Side-chain swaps in a nanobody against a peptidyl-prolyl isomerase

The target is a eukaryotic peptidyl-prolyl cis-trans isomerase.

Target sequence: MAGIPPDNWRPSAVTLDTSMGPITVELYWEHAPLTCRNFAELSRRGYYNGTKFHRIIKDFMVQGGDPTGTGRGGGSIYDGKHFADELHPELKFTGAGILAMANAGPDTNGSQFFLTLAPSQWLDAKHTIFGRVCQGLGTLNRLGMVETDSQDRPLDEVKILRANPQG

Starting nanobody, numbered sequentially along the chain: QVQLQESGGGLVQPGGSLRLSCAASGSIFLISALGWYRQAPGKQREQVATINRFGKLYYADSVKGRFTISRDNAKNTVYLQMNSLKPEDTAVYYCNARLPIPSYDGNESWGQGTQVTVSS

Here is the predicted structure of the unmutated complex.
Amino acid sequence: MAGIPPDNWRPSAVTLDTSMGPITVELYWEHAPLTCRNFAELSRRGYYNGTKFHRIIKDFMVQGGDPTGTGRGGGSIYDGKHFADELHPELKFTGAGILAMANAGPDTNGSQFFLTLAPSQWLDAKHTIFGRVCQGLGTLNRLGMVETDSQDRPLDEVKILRANPQG
Amino acid sequence: QVQLQESGGGLVQPGGSLRLSCAASGSIFLISALGWYRQAPGKQREQVATINRFGKLYYADSVKGRFTISRDNAKNTVYLQMNSLKPEDTAVYYCNARLPIPSYDGNESWGQGTQVTVSS
Repeated sequence: MAGIPPDNWRPSAVTLDTSMGPITVELYWEHAPLTCRNFAELSRRGYYNGTKFHRIIKDFMVQGGDPTGTGRGGGSIYDGKHFADELHPELKFTGAGILAMANAGPDTNGSQFFLTLAPSQWLDAKHTIFGRVCQGLGTLNRLGMVETDSQDRPLDEVKILRANPQG
Repeated sequence: QVQLQESGGGLVQPGGSLRLSCAASGSIFLISALGWYRQAPGKQREQVATINRFGKLYYADSVKGRFTISRDNAKNTVYLQMNSLKPEDTAVYYCNARLPIPSYDGNESWGQGTQVTVSS
């Protein structure tokens, strides 16, 4: 039915077991509780299992979390619908390893997310930042260097094998 | 915002040449790739050629060896040199700018298009 987990279930991290190795992200529950709950619960459900990083832009970011693999799909735990941004003035795109939601404009978060490879200040106040890489930054860097086609899609698939909430 | 203005289209005989230009203005420092797409009546828009900010080039198989994309950084302009034109190259040619935005849509800007017609 509606699978919203209890408010007190707040895993501190999620490990993305990728085809190139693990990446562990810590979650900013205080700043972005709706977004963290969505990401952690989708991870627990296996929603991200087998999904690819469908868009990689060198020196900018890696993007994934779309079960369709098209770049246009994915839904939230909130009845499959889009949900509100959780923007905080202290959270800015200052460096690599920032975990944030992809979107289609204000308040359009679903399941797609990205990890930065470099500072990306033009995104400030436009995408919910809800975590950071705490282990596996080297893996993230290698993921960001895979060859891509003219649409920024990896030539050889790179994917999430399993996403595991922790803590 | 990025605005794109195409020019250089027209009517040409088979075997002829045209040079399309696309001037970019606005927040051009955000552009990660510039390119050309084309659309013939009743057909889907297709990629023709793209140059990314690192200089990597992409060409559709149907235009390799005949078309050349290039960029003039001083003028913020991308060009498509089209040689050995064939009737099947007839289409509206659109300039496209890809922006580094993690989006399921809205990560591109398009020009208005310029008509290229290749006929006897």

All structures and effects on binding described here are computed, not measured.

The first variant, Pro102Arg in CDR3, is predicted to weaken binding. The nanobody's Pro102 nestles among the target's Phe60, Phe114, Leu123 and His127, and its backbone hydrogen-bonds to that of target Asn103. With arginine, the model finds no reliable placement for the nanobody, probably because a long, charged side chain fits this largely nonpolar pocket poorly. The starting design remains the template, meaning the best design so far, from which each variant is made and against which it is judged.

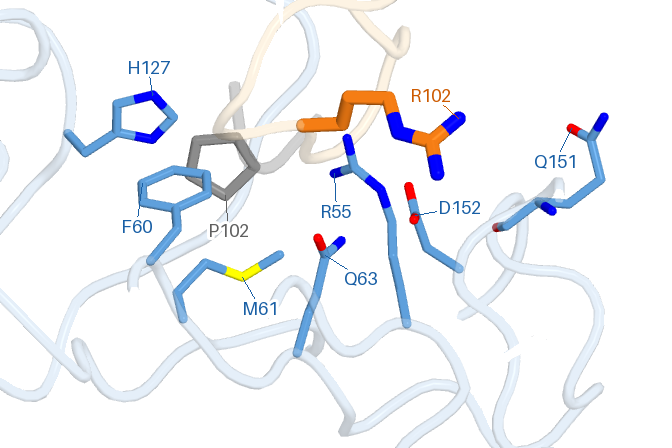
Pro102Arg laid onto the template's pose near target Phe60, Met61 and His127, with the old side chain gray, the new one orange and target residues blue. Throughout, dashed lines are the polar contacts of just the one model drawn; the discussion ignores those that don't recur across predictions.

With Pro102Leu, the modelled interaction gets much weaker. Leucine is nonpolar, like most of the pocket that proline fills, yet no convincing complex emerges. This suggests that the site needs the compact ring or restrained backbone of proline as well as its hydrophobicity. Proline stays.

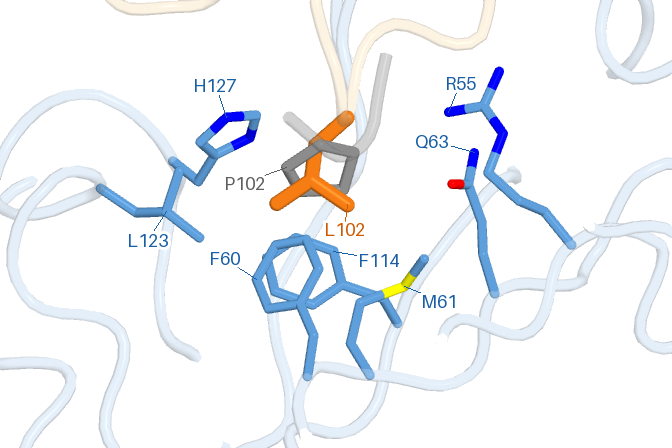
Pro102Leu among target Phe60, Phe114, Leu123 and His127.

Lys56Ser, in CDR2, is expected to reduce affinity. The lysine only grazes target Thr148, and serine makes no lasting contact. Elsewhere, nanobody Tyr37 loses its hydrogen bond to target Gln151, and nanobody Tyr58 loses its packing against target Ser150. The cost may therefore come from a shift in neighbouring contacts, and the swap is dropped.

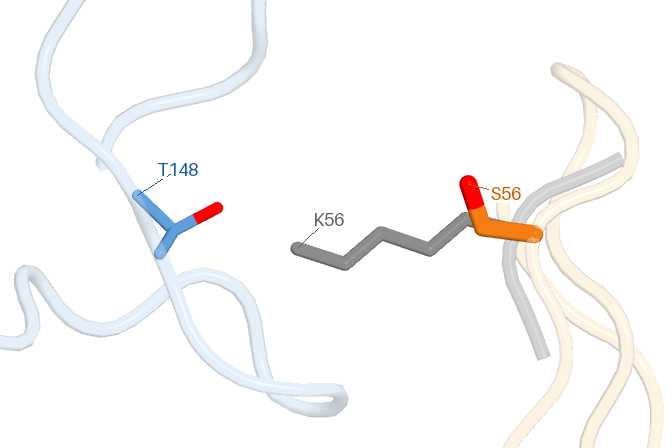
Lys56Ser beside target Thr148.

The variant Tyr58Trp + Arg98Thr + Asn107Gly is less likely to bind, by the model. In the template, Tyr58 of CDR2 rests on the target's Asp149 and Ser150. In CDR3, Arg98 hydrogen-bonds to the backbone of that same serine, and Asn107 brushes target Arg55. The variant cannot be placed with confidence and is set aside. Its hold on the Ser150 loop may be disturbed, but no single swap can be blamed.

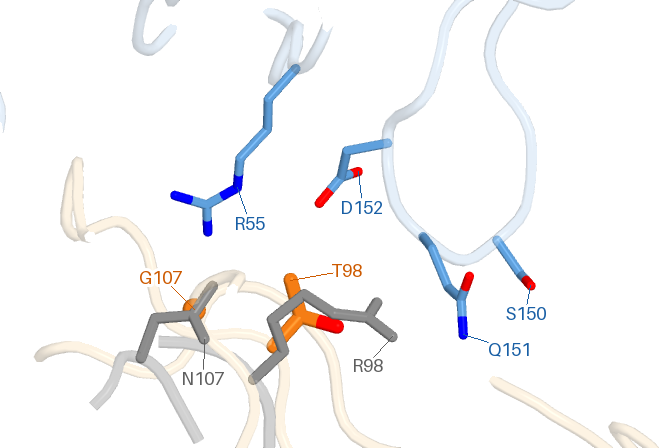
Arg98Thr + Asn107Gly with target Arg55, Ser150, Gln151 and Asp152.

Phe54His, in CDR2, is predicted to strengthen binding. Phenylalanine lies against target Asp59, whereas histidine touches both Asp59 and the adjacent Lys58. A smaller ring with polar nitrogens plausibly suits this charged loop better than a purely hydrocarbon one. This variant becomes the template.

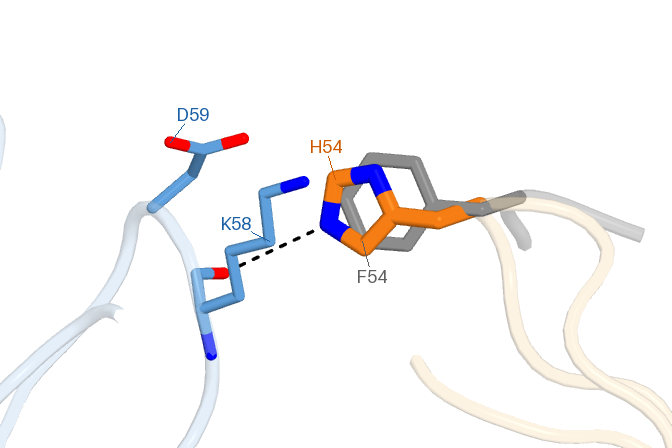
Phe54His beside target Lys58 and Asp59.

Ala33Gly, in CDR1, makes the modelled interaction weaker. Neither residue keeps a contact with the target, so the contacts offer no explanation. One possibility is that glycine, with its greater backbone freedom, loosens the nanobody's own structure. Alanine is retained.

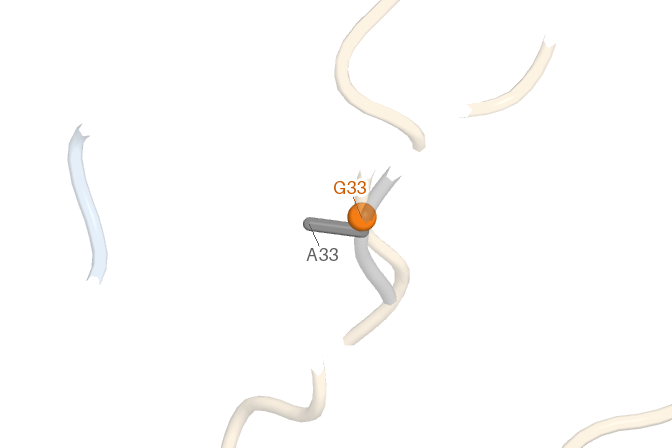
Ala33Gly, with no target residue near enough to draw.

Tyr104Gly, in CDR3, is expected to reduce affinity sharply. The tyrosine sits against the target's Ala102, Asn103, Ala104 and Gln112. It also pairs backbone to backbone with target Asn103 and hydrogen-bonds to the backbones of target Thr108 and Gly110. Glycine presumably leaves this niche empty and the loop more flexible, and the model settles on no dependable binding geometry. The template is unchanged.

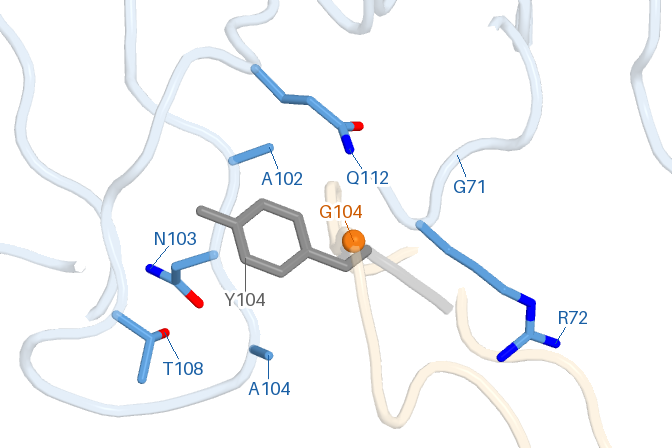
Tyr104Gly among target Ala102, Asn103, Ala104, Thr108 and Gln112.

By the model, Arg53Gln + Pro102Leu + Asn107Tyr is far less likely to bind. Nanobody Arg53, in CDR2, and Asn107 have no persistent contacts in the current template, while Pro102 fills the nonpolar pocket. The variant's placement is uncertain, and it is discarded. Pro102Leu is the likeliest cause, since it was very costly alone, though the other swaps may contribute.

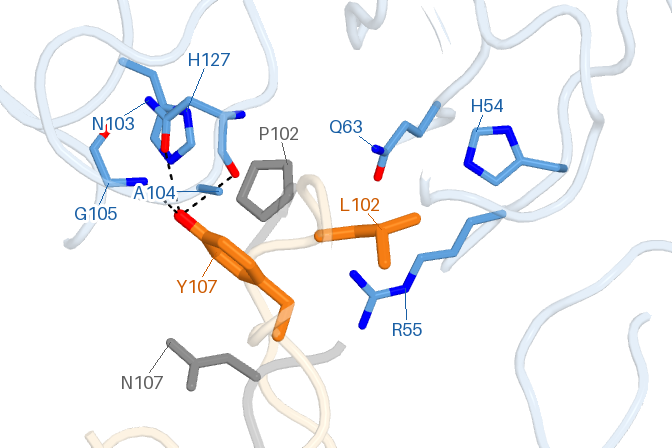
Pro102Leu + Asn107Tyr with target Arg55, Gln63, Asn103 and His127.

Tyr104His is predicted to weaken binding. Histidine keeps tyrosine's packing partners and its hydrogen bonds to target Asn103 and Thr108, but lacks the one to Gly110. That missing bond need not be the cause, as a smaller, more polar ring may simply be less favorable to bury here. The template keeps tyrosine.

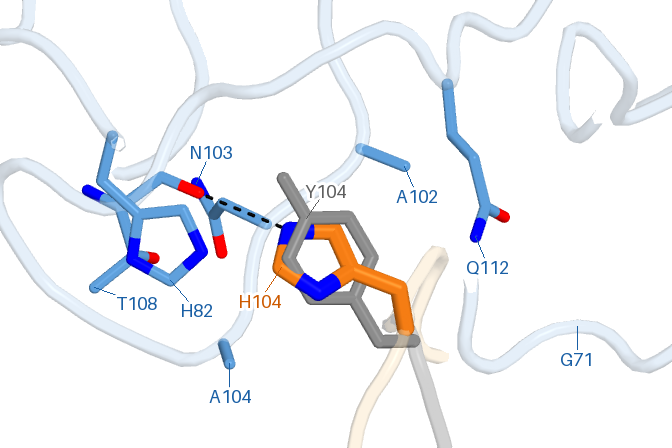
Tyr104His among target Ala102, Asn103, Ala104, Thr108 and Gln112.

With Tyr58Phe + Leu99Phe + Asp105Asn, the modelled interaction gets stronger. Nanobody Tyr58 touches only target Ser150 in this template, while phenylalanine reaches Asp149 too. In CDR3, Leu99 scarcely meets target Arg55, whereas Phe99 hydrogen-bonds to it through its own backbone, perhaps because the loop sits differently. Nanobody Asp105 leans on target Arg72, a contact that asparagine gives up. The swaps are not tested separately, so none can take the credit, and all three pass into the new template.

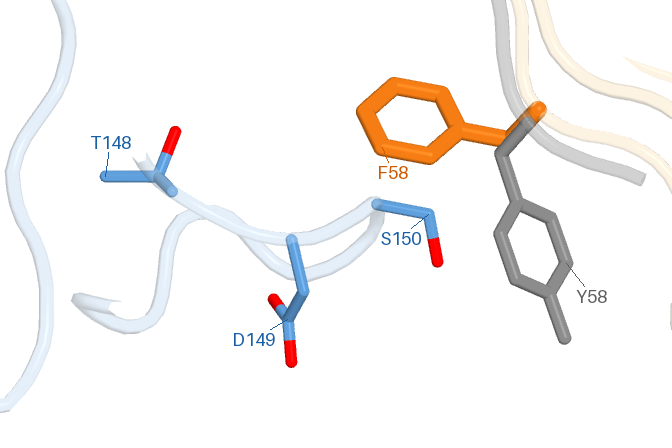
Tyr58Phe beside target Thr148, Asp149 and Ser150.

Phe58Arg + Pro102Val + Asn105Tyr is expected to reduce affinity greatly. It replaces the ring lying on target Asp149 and Ser150, puts a branched side chain in place of the pocket proline, and adds bulk where nanobody Asn105 had no steady partner. No trustworthy complex results, and the variant is dropped. Earlier swaps make the loss of proline the main suspect, although valine is not tested alone.

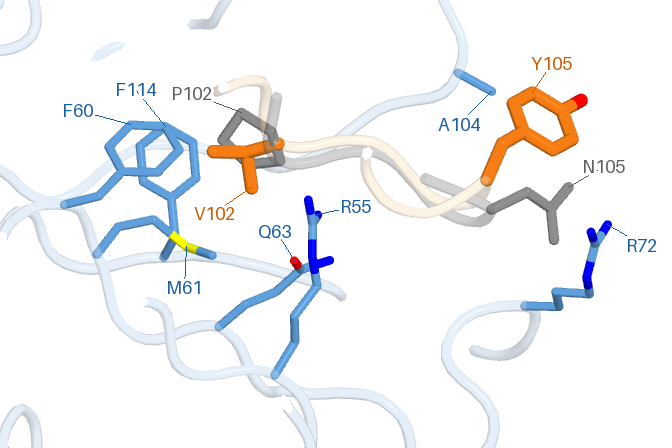
Pro102Val + Asn105Tyr with target Arg55, Phe60, Arg72, Ala104 and Phe114.

Pro102Asp leaves the nanobody far less likely to bind, by the model. In this template, proline contacts the target's Phe60, Ala102, Phe114, Leu123 and His127, while the aspartate variant has no well-defined bound position. Losing the ring and burying a charge are both likely to be costly, so proline is kept.

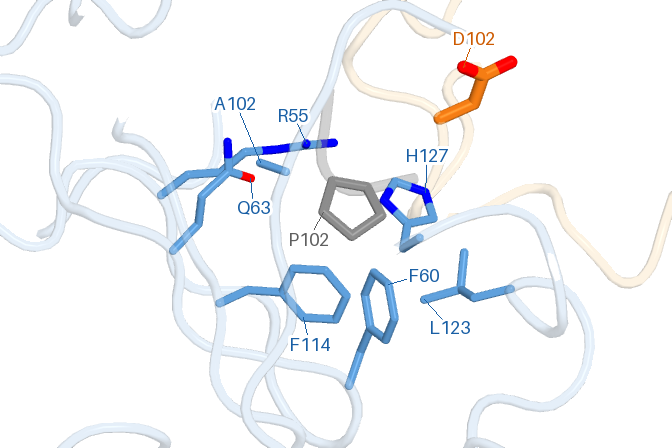
Pro102Asp laid onto the template's pose among target Phe60, Ala102, Phe114, Leu123 and His127.

Pro100Leu, in CDR3, is expected to enhance affinity greatly. Like proline, leucine rests against target Phe60 and Trp122 and hydrogen-bonds to Trp122 through its backbone. The contacts change elsewhere. Nanobody Thr50 now meets target Ser150, nanobody Arg53 hydrogen-bonds to the backbone of target Lys58, and nanobody Asn107 lies against target Arg55. Meanwhile, nanobody Arg98 loses its hydrogen bond to target Ser150, and Pro102 its contact with target Phe60. Leucine may cover the aromatic patch better, or free the backbone so that the nanobody settles differently. This variant is the new template.

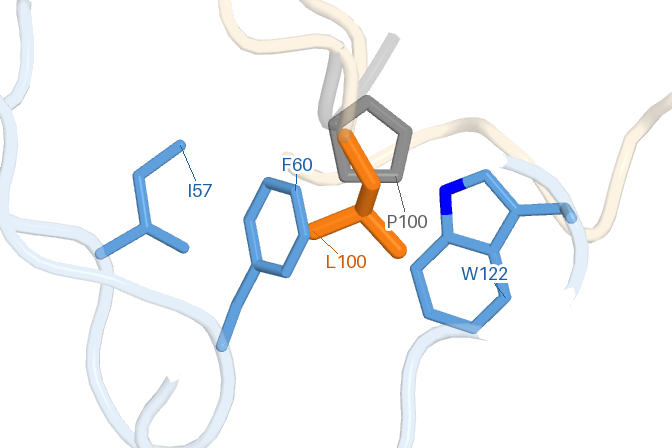
Pro100Leu beside target Ile57, Phe60 and Trp122.

Gly106Ser, in CDR3, leaves predicted binding about the same. Neither residue has a stable contact with the target. Nanobody Ser103 gains a backbone hydrogen bond to target Gln63, but this brings no clear benefit, and the swap is not carried forward.

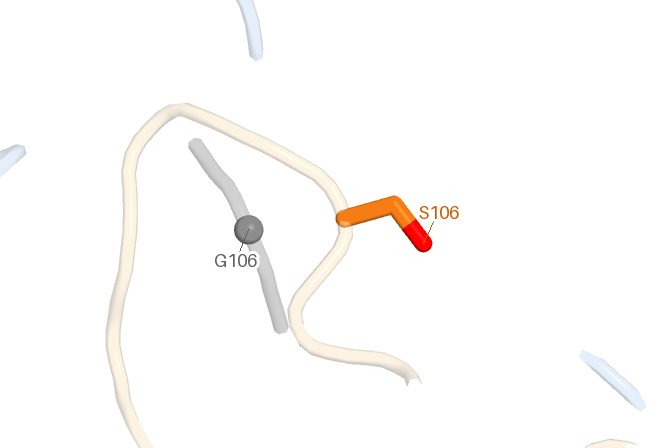
Gly106Ser, with the template laid onto the variant's pose and no target residue near enough to draw.

With Tyr104Leu, the modelled interaction is essentially unchanged. Leucine preserves the packing against target Ala102, Asn103, Ala104 and Gln112, along with the backbone pairing to Asn103. The hydrogen bond to target Thr108 disappears, while nanobody Ser103 gains a backbone bond to target Gln63. Read alongside glycine and histidine, which were tried on an earlier template, this suggests that nonpolar bulk matters more here than side-chain hydrogen bonds. Tyrosine stays.

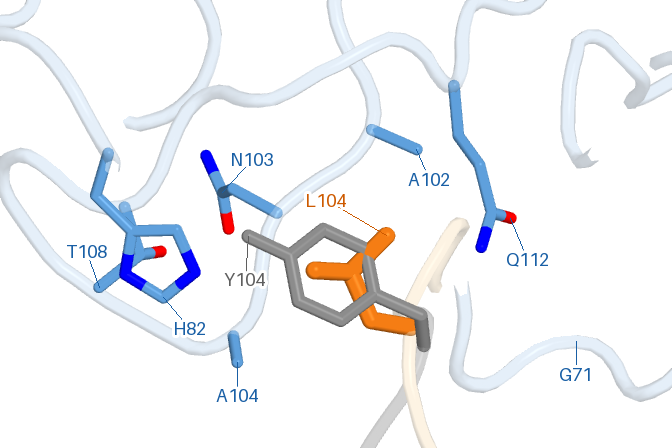
Tyr104Leu among target Ala102, Asn103, Ala104, Thr108 and Gln112.

The best design overall carries Phe54His + Tyr58Phe + Leu99Phe + Pro100Leu + Asp105Asn. It is predicted to bind much more strongly than the starting nanobody, and its interface is modelled with confidence.

Final sequence: QVQLQESGGGLVQPGGSLRLSCAASGSIFLISALGWYRQAPGKQREQVATINRHGKLFYADSVKGRFTISRDNAKNTVYLQMNSLKPEDTAVYYCNARFLIPSYNGNESWGQGTQVTVSS

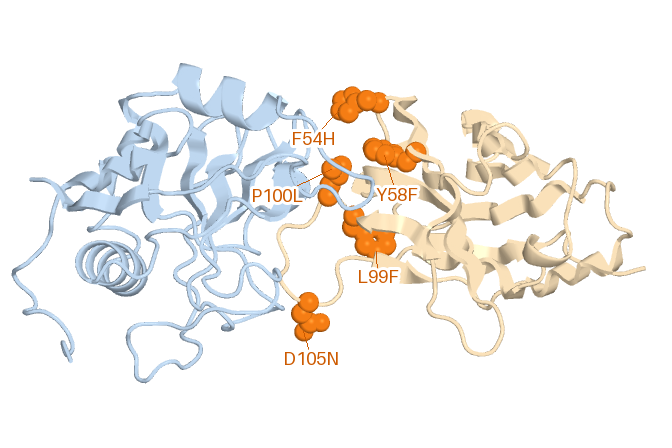
The whole final complex, with the target pale blue, the nanobody pale orange and side chains that differ from the start as orange spheres.

Against this target, the predictions favor an interface carried by the nanobody's CDR3. They call for proline at position 102, in the pocket formed by target Phe114, Leu123 and His127, and for leucine over proline at 100, against target Phe60 and Trp122. Position 104 does best with a large, mostly nonpolar side chain, either tyrosine or leucine. Hydrogen bonds from this loop's backbone to target Arg55, Asn103 and Trp122 accompany the packing.

In CDR2, the predictions favor histidine at 54, beside target Lys58 and Asp59, and lysine at 56, which forms a salt bridge with target Glu147 in the final model. Nanobody Phe58, Phe99 and Asn105 are supported only as a set. The swaps to avoid, by the model, are replacements of Pro102, whether charged or nonpolar, along with glycine or histidine at 104. Trimming nanobody Ala33 or Lys56 is also disfavored, even though neither had much contact with the target when it was swapped.